Client: The target is a maltogenic amylase-like C-terminal domain-containing protein from Ignavibacteriales, possibly just one domain of it, and the design is an 85-residue minibinder.

Target sequence: MSGASDPDNRRMMRFGNELSNYEKQTLNSVRKIINIRKSHSALSYGDFYTLHADSSIYCYLRSDFNERILVVINKSDETKQLTIILPIEYHATNAKSLIDKSELKFGNNKAEYEIEGRGYNYFLLK

Starting binder: QNYFFELYLVIQALYKGADPDDHDALIAFTKRLIKKAKEEGGDDPENKEIIKDLKLIIELKKFMKKNGIKDPFEGLKQFQAAKQQ

The two are predicted to dock like this:
């Protein structure tokens, strides 16, 4: 029997310091995303093309005449291994993250990417 | 213009304190983010911009809840259509 589970509706309040840390971390990420958006016309005025959307993963492209940016968001708690497939008209061979040091390599319009639970990334396609 | 929507998708993912699909929890959390941004400098132009986007996220979430919409992409589509009327 798994009656050892004790989460209740007050879990957020039980971890007051952790709640404040989540708020700070989230606000810092919001600021980072807004700054990236200011620097990239595709994120302000570009087209929006969904590659994949489900209960865990959002994966989509933002594009204009200047650039194409791949956005990946994992709203689950689990690290996910993804095969990202670009439309054939997107002839990218490489993508560099605007968030961290990560880089994607595309072969045959496919790239493998491991995204951590509750994580996100923005990749500038080349 | 969909720039607040990307912020919504990211906030939904980043907030580990609740089920990402819980409308009321995310509305409450987003209101706390607004309060936090005001405390860190409500007159700062960067924080004013953040607060504006967070308020739009709350409006979208409330609209989705009122209309029984769970898919955020469908929610945004209907939200924008309603604003044009």

What is the site like?

Consultant: On the target, a helical stretch offers greasy L27, V30, I33 and I34 among charged E23, R31, R37 and K38. Nearby strands present F48, Y58, Y60 and R62. All structures and outcomes here come from computation, with no assay behind them.

Client: What happens in the mutant with binder replacements F5Q and K36L?

Consultant: A predicted gain, making it the best design so far. In the binder's second helix, K36 touches only target L27, whereas leucine also reaches E23 and K24, plausibly a better fit for their carbon-rich portions. In the first helix, Q5 keeps phenylalanine's contact with target F48 and adds a backbone hydrogen bond with Y60. The pose shifts, and neither replacement can claim sole credit.

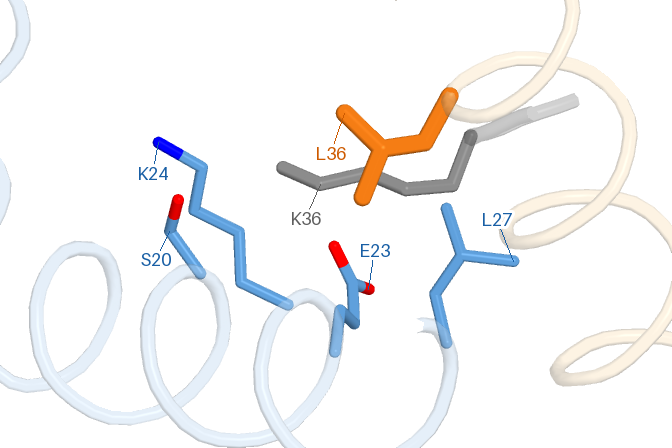
K36L near target E23, K24 and L27, with the old side chain gray, the new one orange and target residues blue. In every panel, a dashed line is a polar contact in that particular model; the discussion ignores those that don't recur across predictions.

Client: Building on that, N2R and Y3D in the opening loop?

Consultant: These bring a predicted gain and are carried forward. Y3 rests on target R37; D3 makes a backbone hydrogen bond there, touches S44 and forms a salt bridge with R62. An acid probably suits this arginine-rich corner. R2 gives up asparagine's hydrogen bonds to target S44 and G46 and puts positive charge near R37, so it may not be helping. The pose moves again.

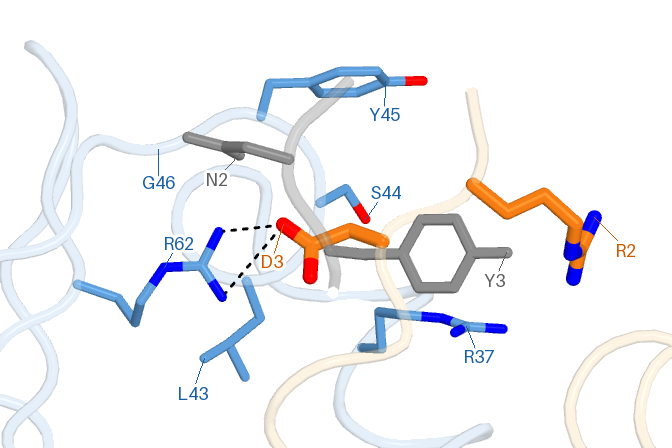
Y3D and N2R near target R37, S44 and R62.

Client: How about L9F, G17T and F73W?

Consultant: The predicted loss is large. Binder L9, in the first helix, lies against target Y58, Y60 and I73, but phenylalanine ends up by I33, R37, L43 and Y122, suggesting that extra bulk disrupts the fit. W73, in the fourth helix, loses target A53. Loop residue T17 adds a hydrogen bond to target T26, though any of the three could be responsible.

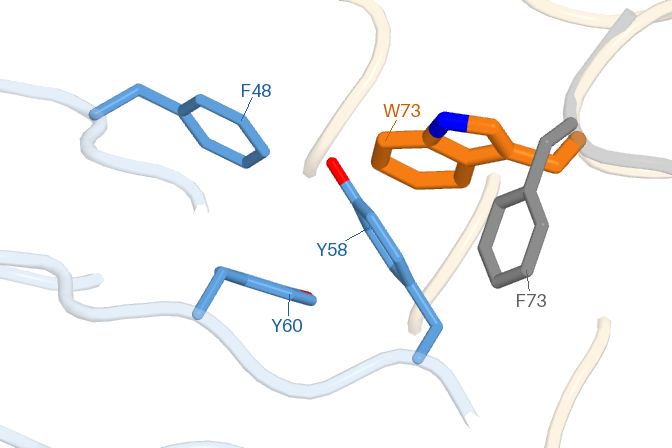
F73W near target F48, Y58 and Y60, with the old binder overlaid on the new pose.

Client: And K16I with P72E?

Consultant: That pair gives a predicted loss. Loop residue K16 leans on target Y22 and shares a backbone hydrogen bond with it, while isoleucine only grazes it. In the fourth helix, glutamate loses proline's contact with target Y58. Both aromatic rings lose a partner, which may explain the result.

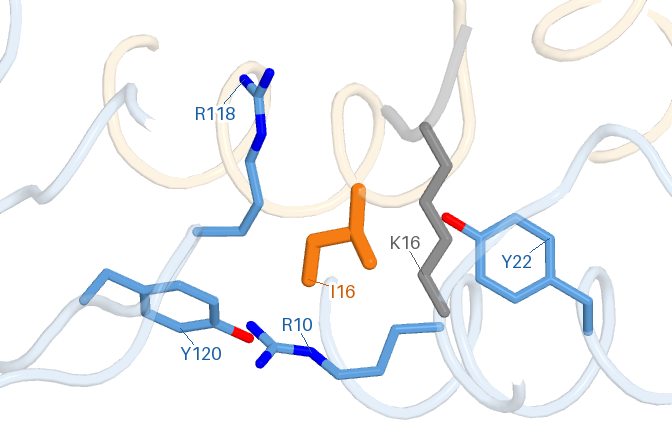
K16I near target Y22, R118 and Y120.

Client: What do F29L and L54F do?

Consultant: They produce a predicted loss. F29, in the second helix, spans target Y22, E23 and T26, whereas leucine just brushes E23. F54, in the third helix, reaches target L27 and V30 better than leucine does, but the pose shifts and binder E6 loses its hydrogen bond to target Y60. The ring at 29 may provide useful breadth.

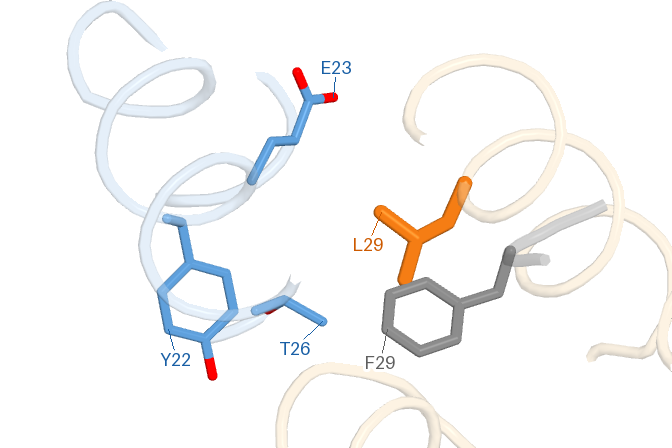
F29L near target Y22, E23 and T26.

Client: Next, Y15F, I50V and K52A?

Consultant: This is a predicted gain and becomes the best design so far. Loop residue F15 retains tyrosine's backbone hydrogen bond with target R118 and adds one with Y22. In the third helix, the smaller V50 keeps target I34 but releases R31, and position 52 has no lasting contact either way. Perhaps the loop settles better, but the contacts don't single out a cause.

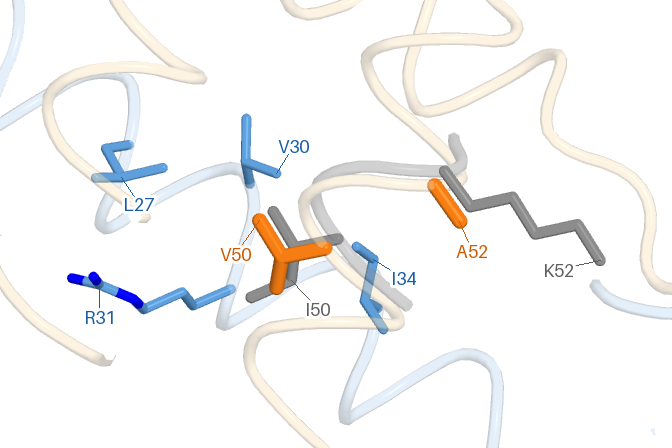
I50V and K52A, shown with target L27, V30, R31 and I34.

Client: From there, D3L and R32D?

Consultant: Expect a predicted loss. Leucine abandons all of D3's contacts, including the salt bridge with target R62. In the second helix, R32 pairs with target E23, and aspartate turns that attraction into a meeting of like charges. Either broken pair could be costly.

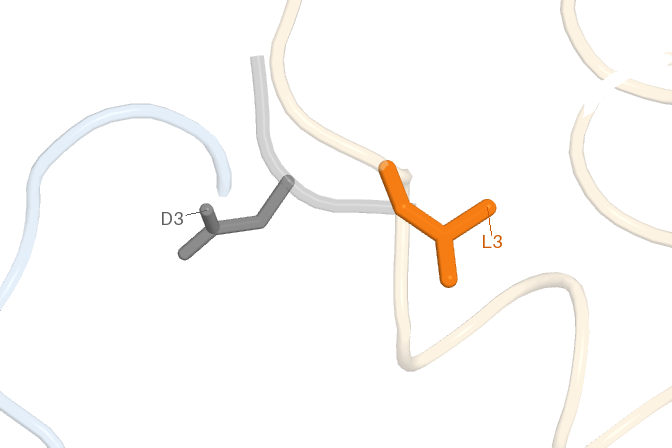
D3L with the old binder overlaid on the new pose and no target residue near enough to draw.

Client: What about F4Y, E6D and K70E?

Consultant: The result is a predicted loss. In the first helix, D6 preserves glutamate's hydrogen bond to target Y60 and salt bridge with R62, but being shorter it misses V71 and Y122. Of the loop positions, 4 only skims target R37 and 70 has no stable contact, before or after. The cause remains open.

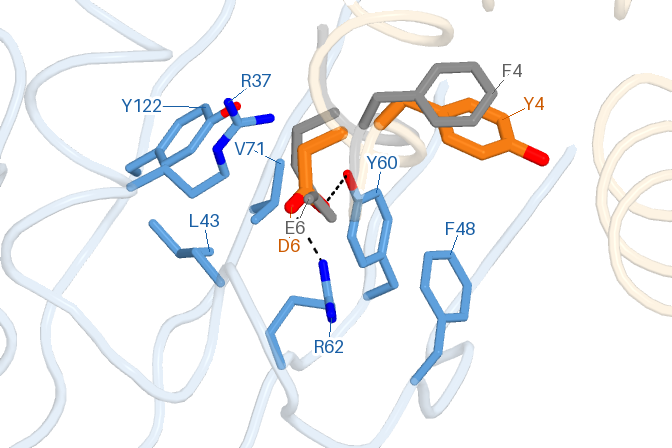
E6D and F4Y near target R37, Y60 and R62.

Client: And I11S plus T30L?

Consultant: Together they make a predicted loss. I11, in the first helix, meets target V30, and small, polar serine gives up that hydrophobic contact. Binder position 30, in the second helix, stays clear of the target with either residue. Uncovering target V30 is a plausible cause, though an effect within the binder is possible.

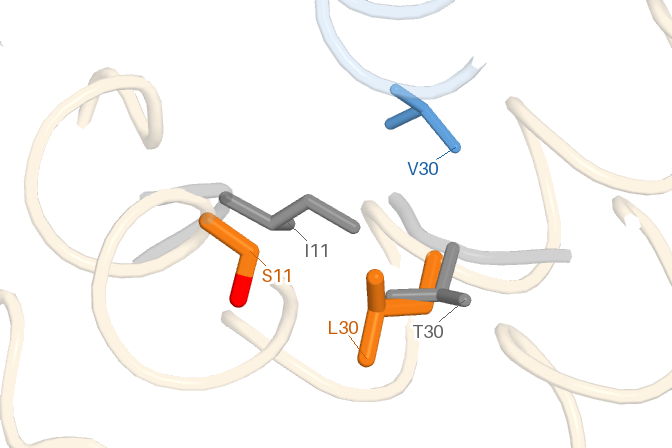
I11S and T30L, shown with target V30.

Client: How do R2Y, Q5Y and E6D fare?

Consultant: They show a predicted loss. Y2 leaves arginine's place by target R37, S44 and Y45 for F48 and a backbone hydrogen bond with R62. Y5 touches target F48 as glutamine does, and D6 again falls short of V71 and Y122. Binder D3 also loses its salt bridge with target R62, so the rearranged loop may be to blame.

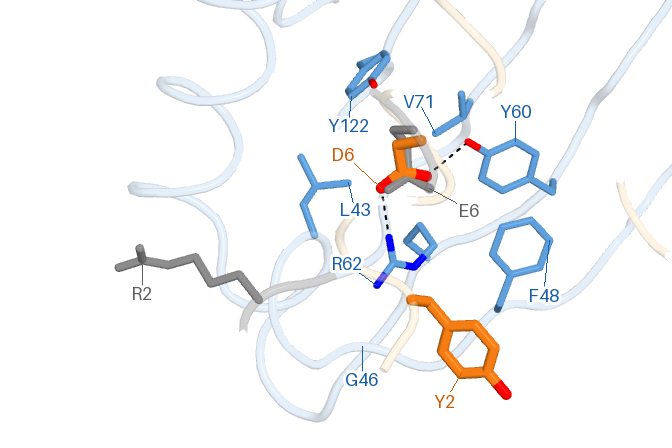
E6D and R2Y near target F48, Y60 and R62.

Client: What of Q12F and A18V?

Consultant: A predicted loss follows. Q12, in the first helix, hardly reaches target R118, and loop residue A18 has no regular partner. Both replacements make backbone hydrogen bonds with R118, and F12 rests on target K75. However, binder I11 loses target V30 and binder A13 loses K75, so the new contacts may displace useful ones.

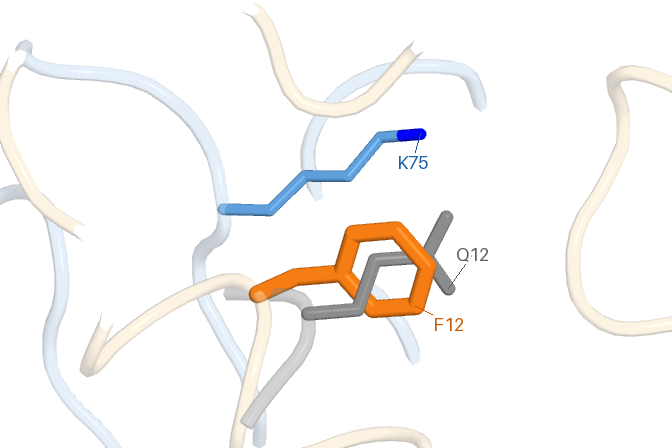
Q12F beside target K75.

Client: Suppose E6D comes with E39K?

Consultant: The prediction is essentially unchanged, so the best design so far stays. D6 holds target Y60 and R62 without V71 and Y122, and position 39, in the second helix, makes no steady contact with either charge. The shorter acid appears tolerable.

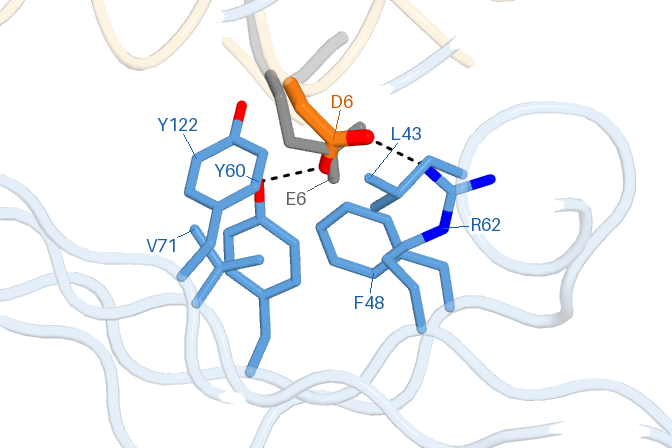
E6D near target Y60, R62, V71 and Y122.

Client: And just F4Y with E6D?

Consultant: Here there is a predicted loss. Y4 drifts clear of target R37, while D6 leaves Y60 and R62 for R37. Since E6D is tolerated alongside E39K, suspicion falls on F4Y or the combination, although position 4's faint contact doesn't explain why.

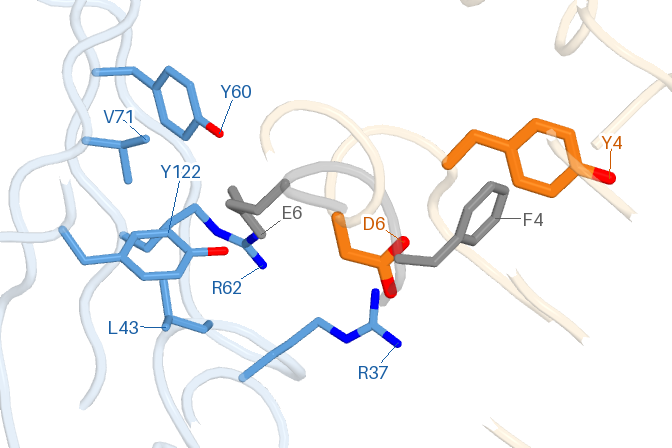
E6D and F4Y near target R37, Y60 and R62.

Client: What about E6D, Y8F and A18V?

Consultant: The predicted outcome is about level. D6 keeps target Y60 and R62, and V18 gains a backbone hydrogen bond with R118. Position 8, in the first helix, has no persistent target contact with or without its hydroxyl.

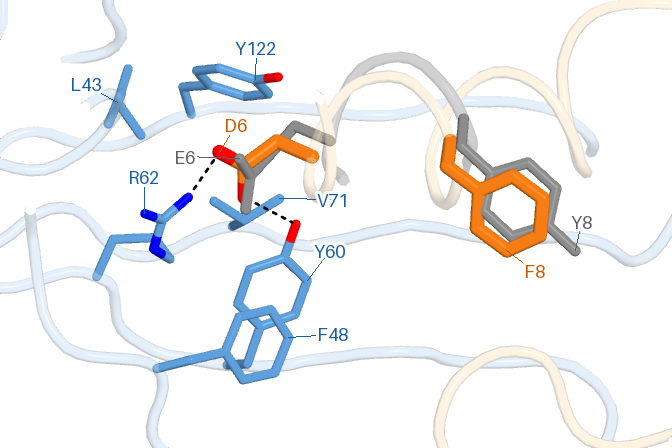
E6D and Y8F, shown with target F48, Y60 and R62.

Client: And E6D with A18V alone?

Consultant: No appreciable change is predicted. D6 again holds target Y60 and R62, but V18 has no steady contact. Y8F therefore seems to matter little, and valine's bond with target R118 looks unreliable.

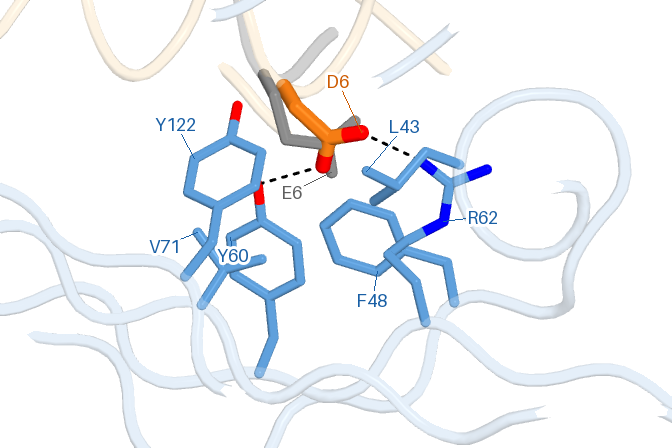
E6D near target Y60, R62 and Y122.

Client: How does D3R with L36S do?

Consultant: It comes out as a predicted loss. R3 forfeits the salt bridge with target R62 and brings positive charge close to R37. Serine scarcely reaches target E23 and L27, where leucine covers both and K24. Repulsion and lost packing could each contribute.

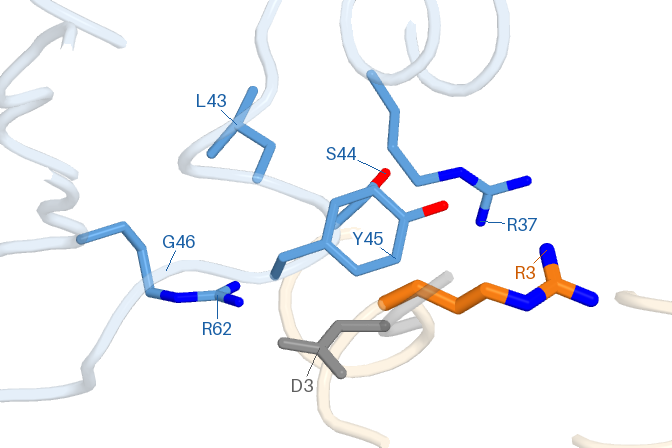
D3R near target R37, S44 and R62.

Client: What about E46D and E49Q in the third helix?

Consultant: The prediction holds roughly steady. Neutral Q49 loses glutamate's salt bridges with target R37 and K38, and most of its contact with I34. D46 forms a bridge with K38, which E46 hardly reaches, so one acid may compensate for the other.

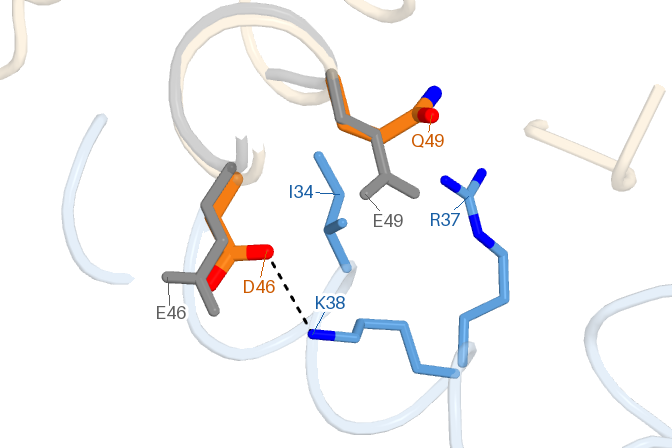
E49Q and E46D near target I34, R37 and K38.

Client: And F15L, A37N and E49D?

Consultant: Neither gain nor loss is predicted. L15 keeps the backbone hydrogen bond with target R118 but drops the one with Y22. In the second helix, N37 retains alanine's contact with target L27 and adds a hydrogen bond to R31. D49 keeps target K38 but loses R37 and I34. These trades may cancel.

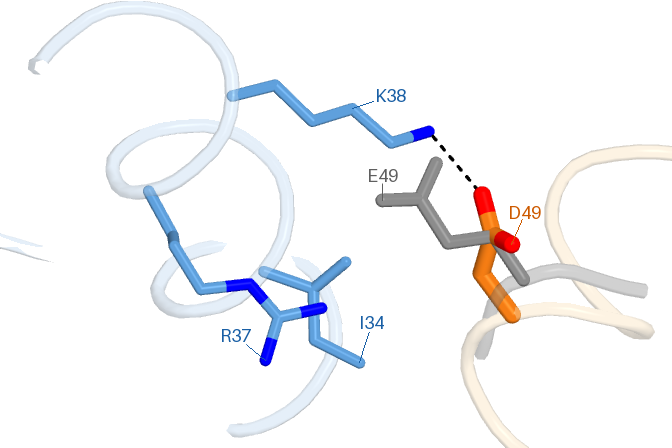
E49D near target I34, R37 and K38.

Client: Which design is best overall?

Consultant: The one carrying N2R, Y3D, F5Q, Y15F, K36L, I50V and K52A. It shows a large predicted gain over the start, with a confidently modelled interface.

Its sequence: QRDFQELYLVIQALFKGADPDDHDALIAFTKRLIKLAKEEGGDDPENKEVIADLKLIIELKKFMKKNGIKDPFEGLKQFQAAKQQ

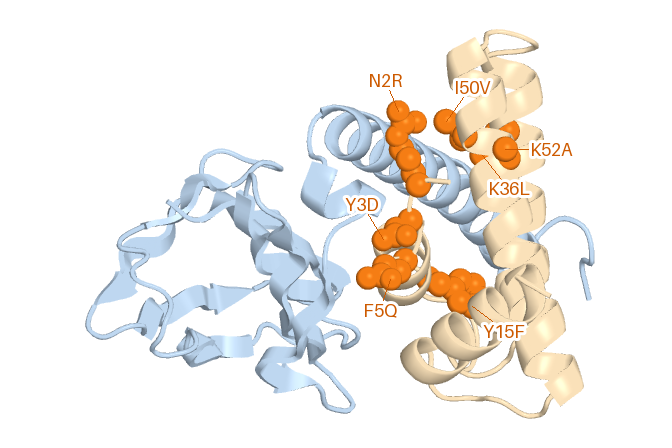
The whole final complex, with the target pale blue, the binder pale orange and side chains that differ from the start as orange spheres.

Client: So what does this target want from a binder?

Consultant: The predictions favor a hydrophobic center with matched charges around it, though grouped replacements leave individual roles inferred. Binder L7, L9, V10 and I11 supply aliphatic side chains for target V30, I33, I34, Y58, Y60 and I73. Binder F29, L33 and L36 cover the target helix from Y22 to L27, while binder F73 meets target F48 and Y58. The binder loop at 15 and 16 makes backbone hydrogen bonds with target Y22 and R118.

Acids at binder 3 and 6 pair with target R62, with either length workable at 6. Binder E40, E49 and D53 serve target R31, R37 and K38, with some freedom at 49, and binder R32 pairs with target E23.

The predictions argue against removing the acid at binder 3, reversing the charge at 32, or shrinking 11, 29 or 36. Mutants with bulkier residues at 9, 12 or 73, isoleucine at 16 or tyrosine at 4 also fare worse, so an added contact is no help if it unsettles the rest.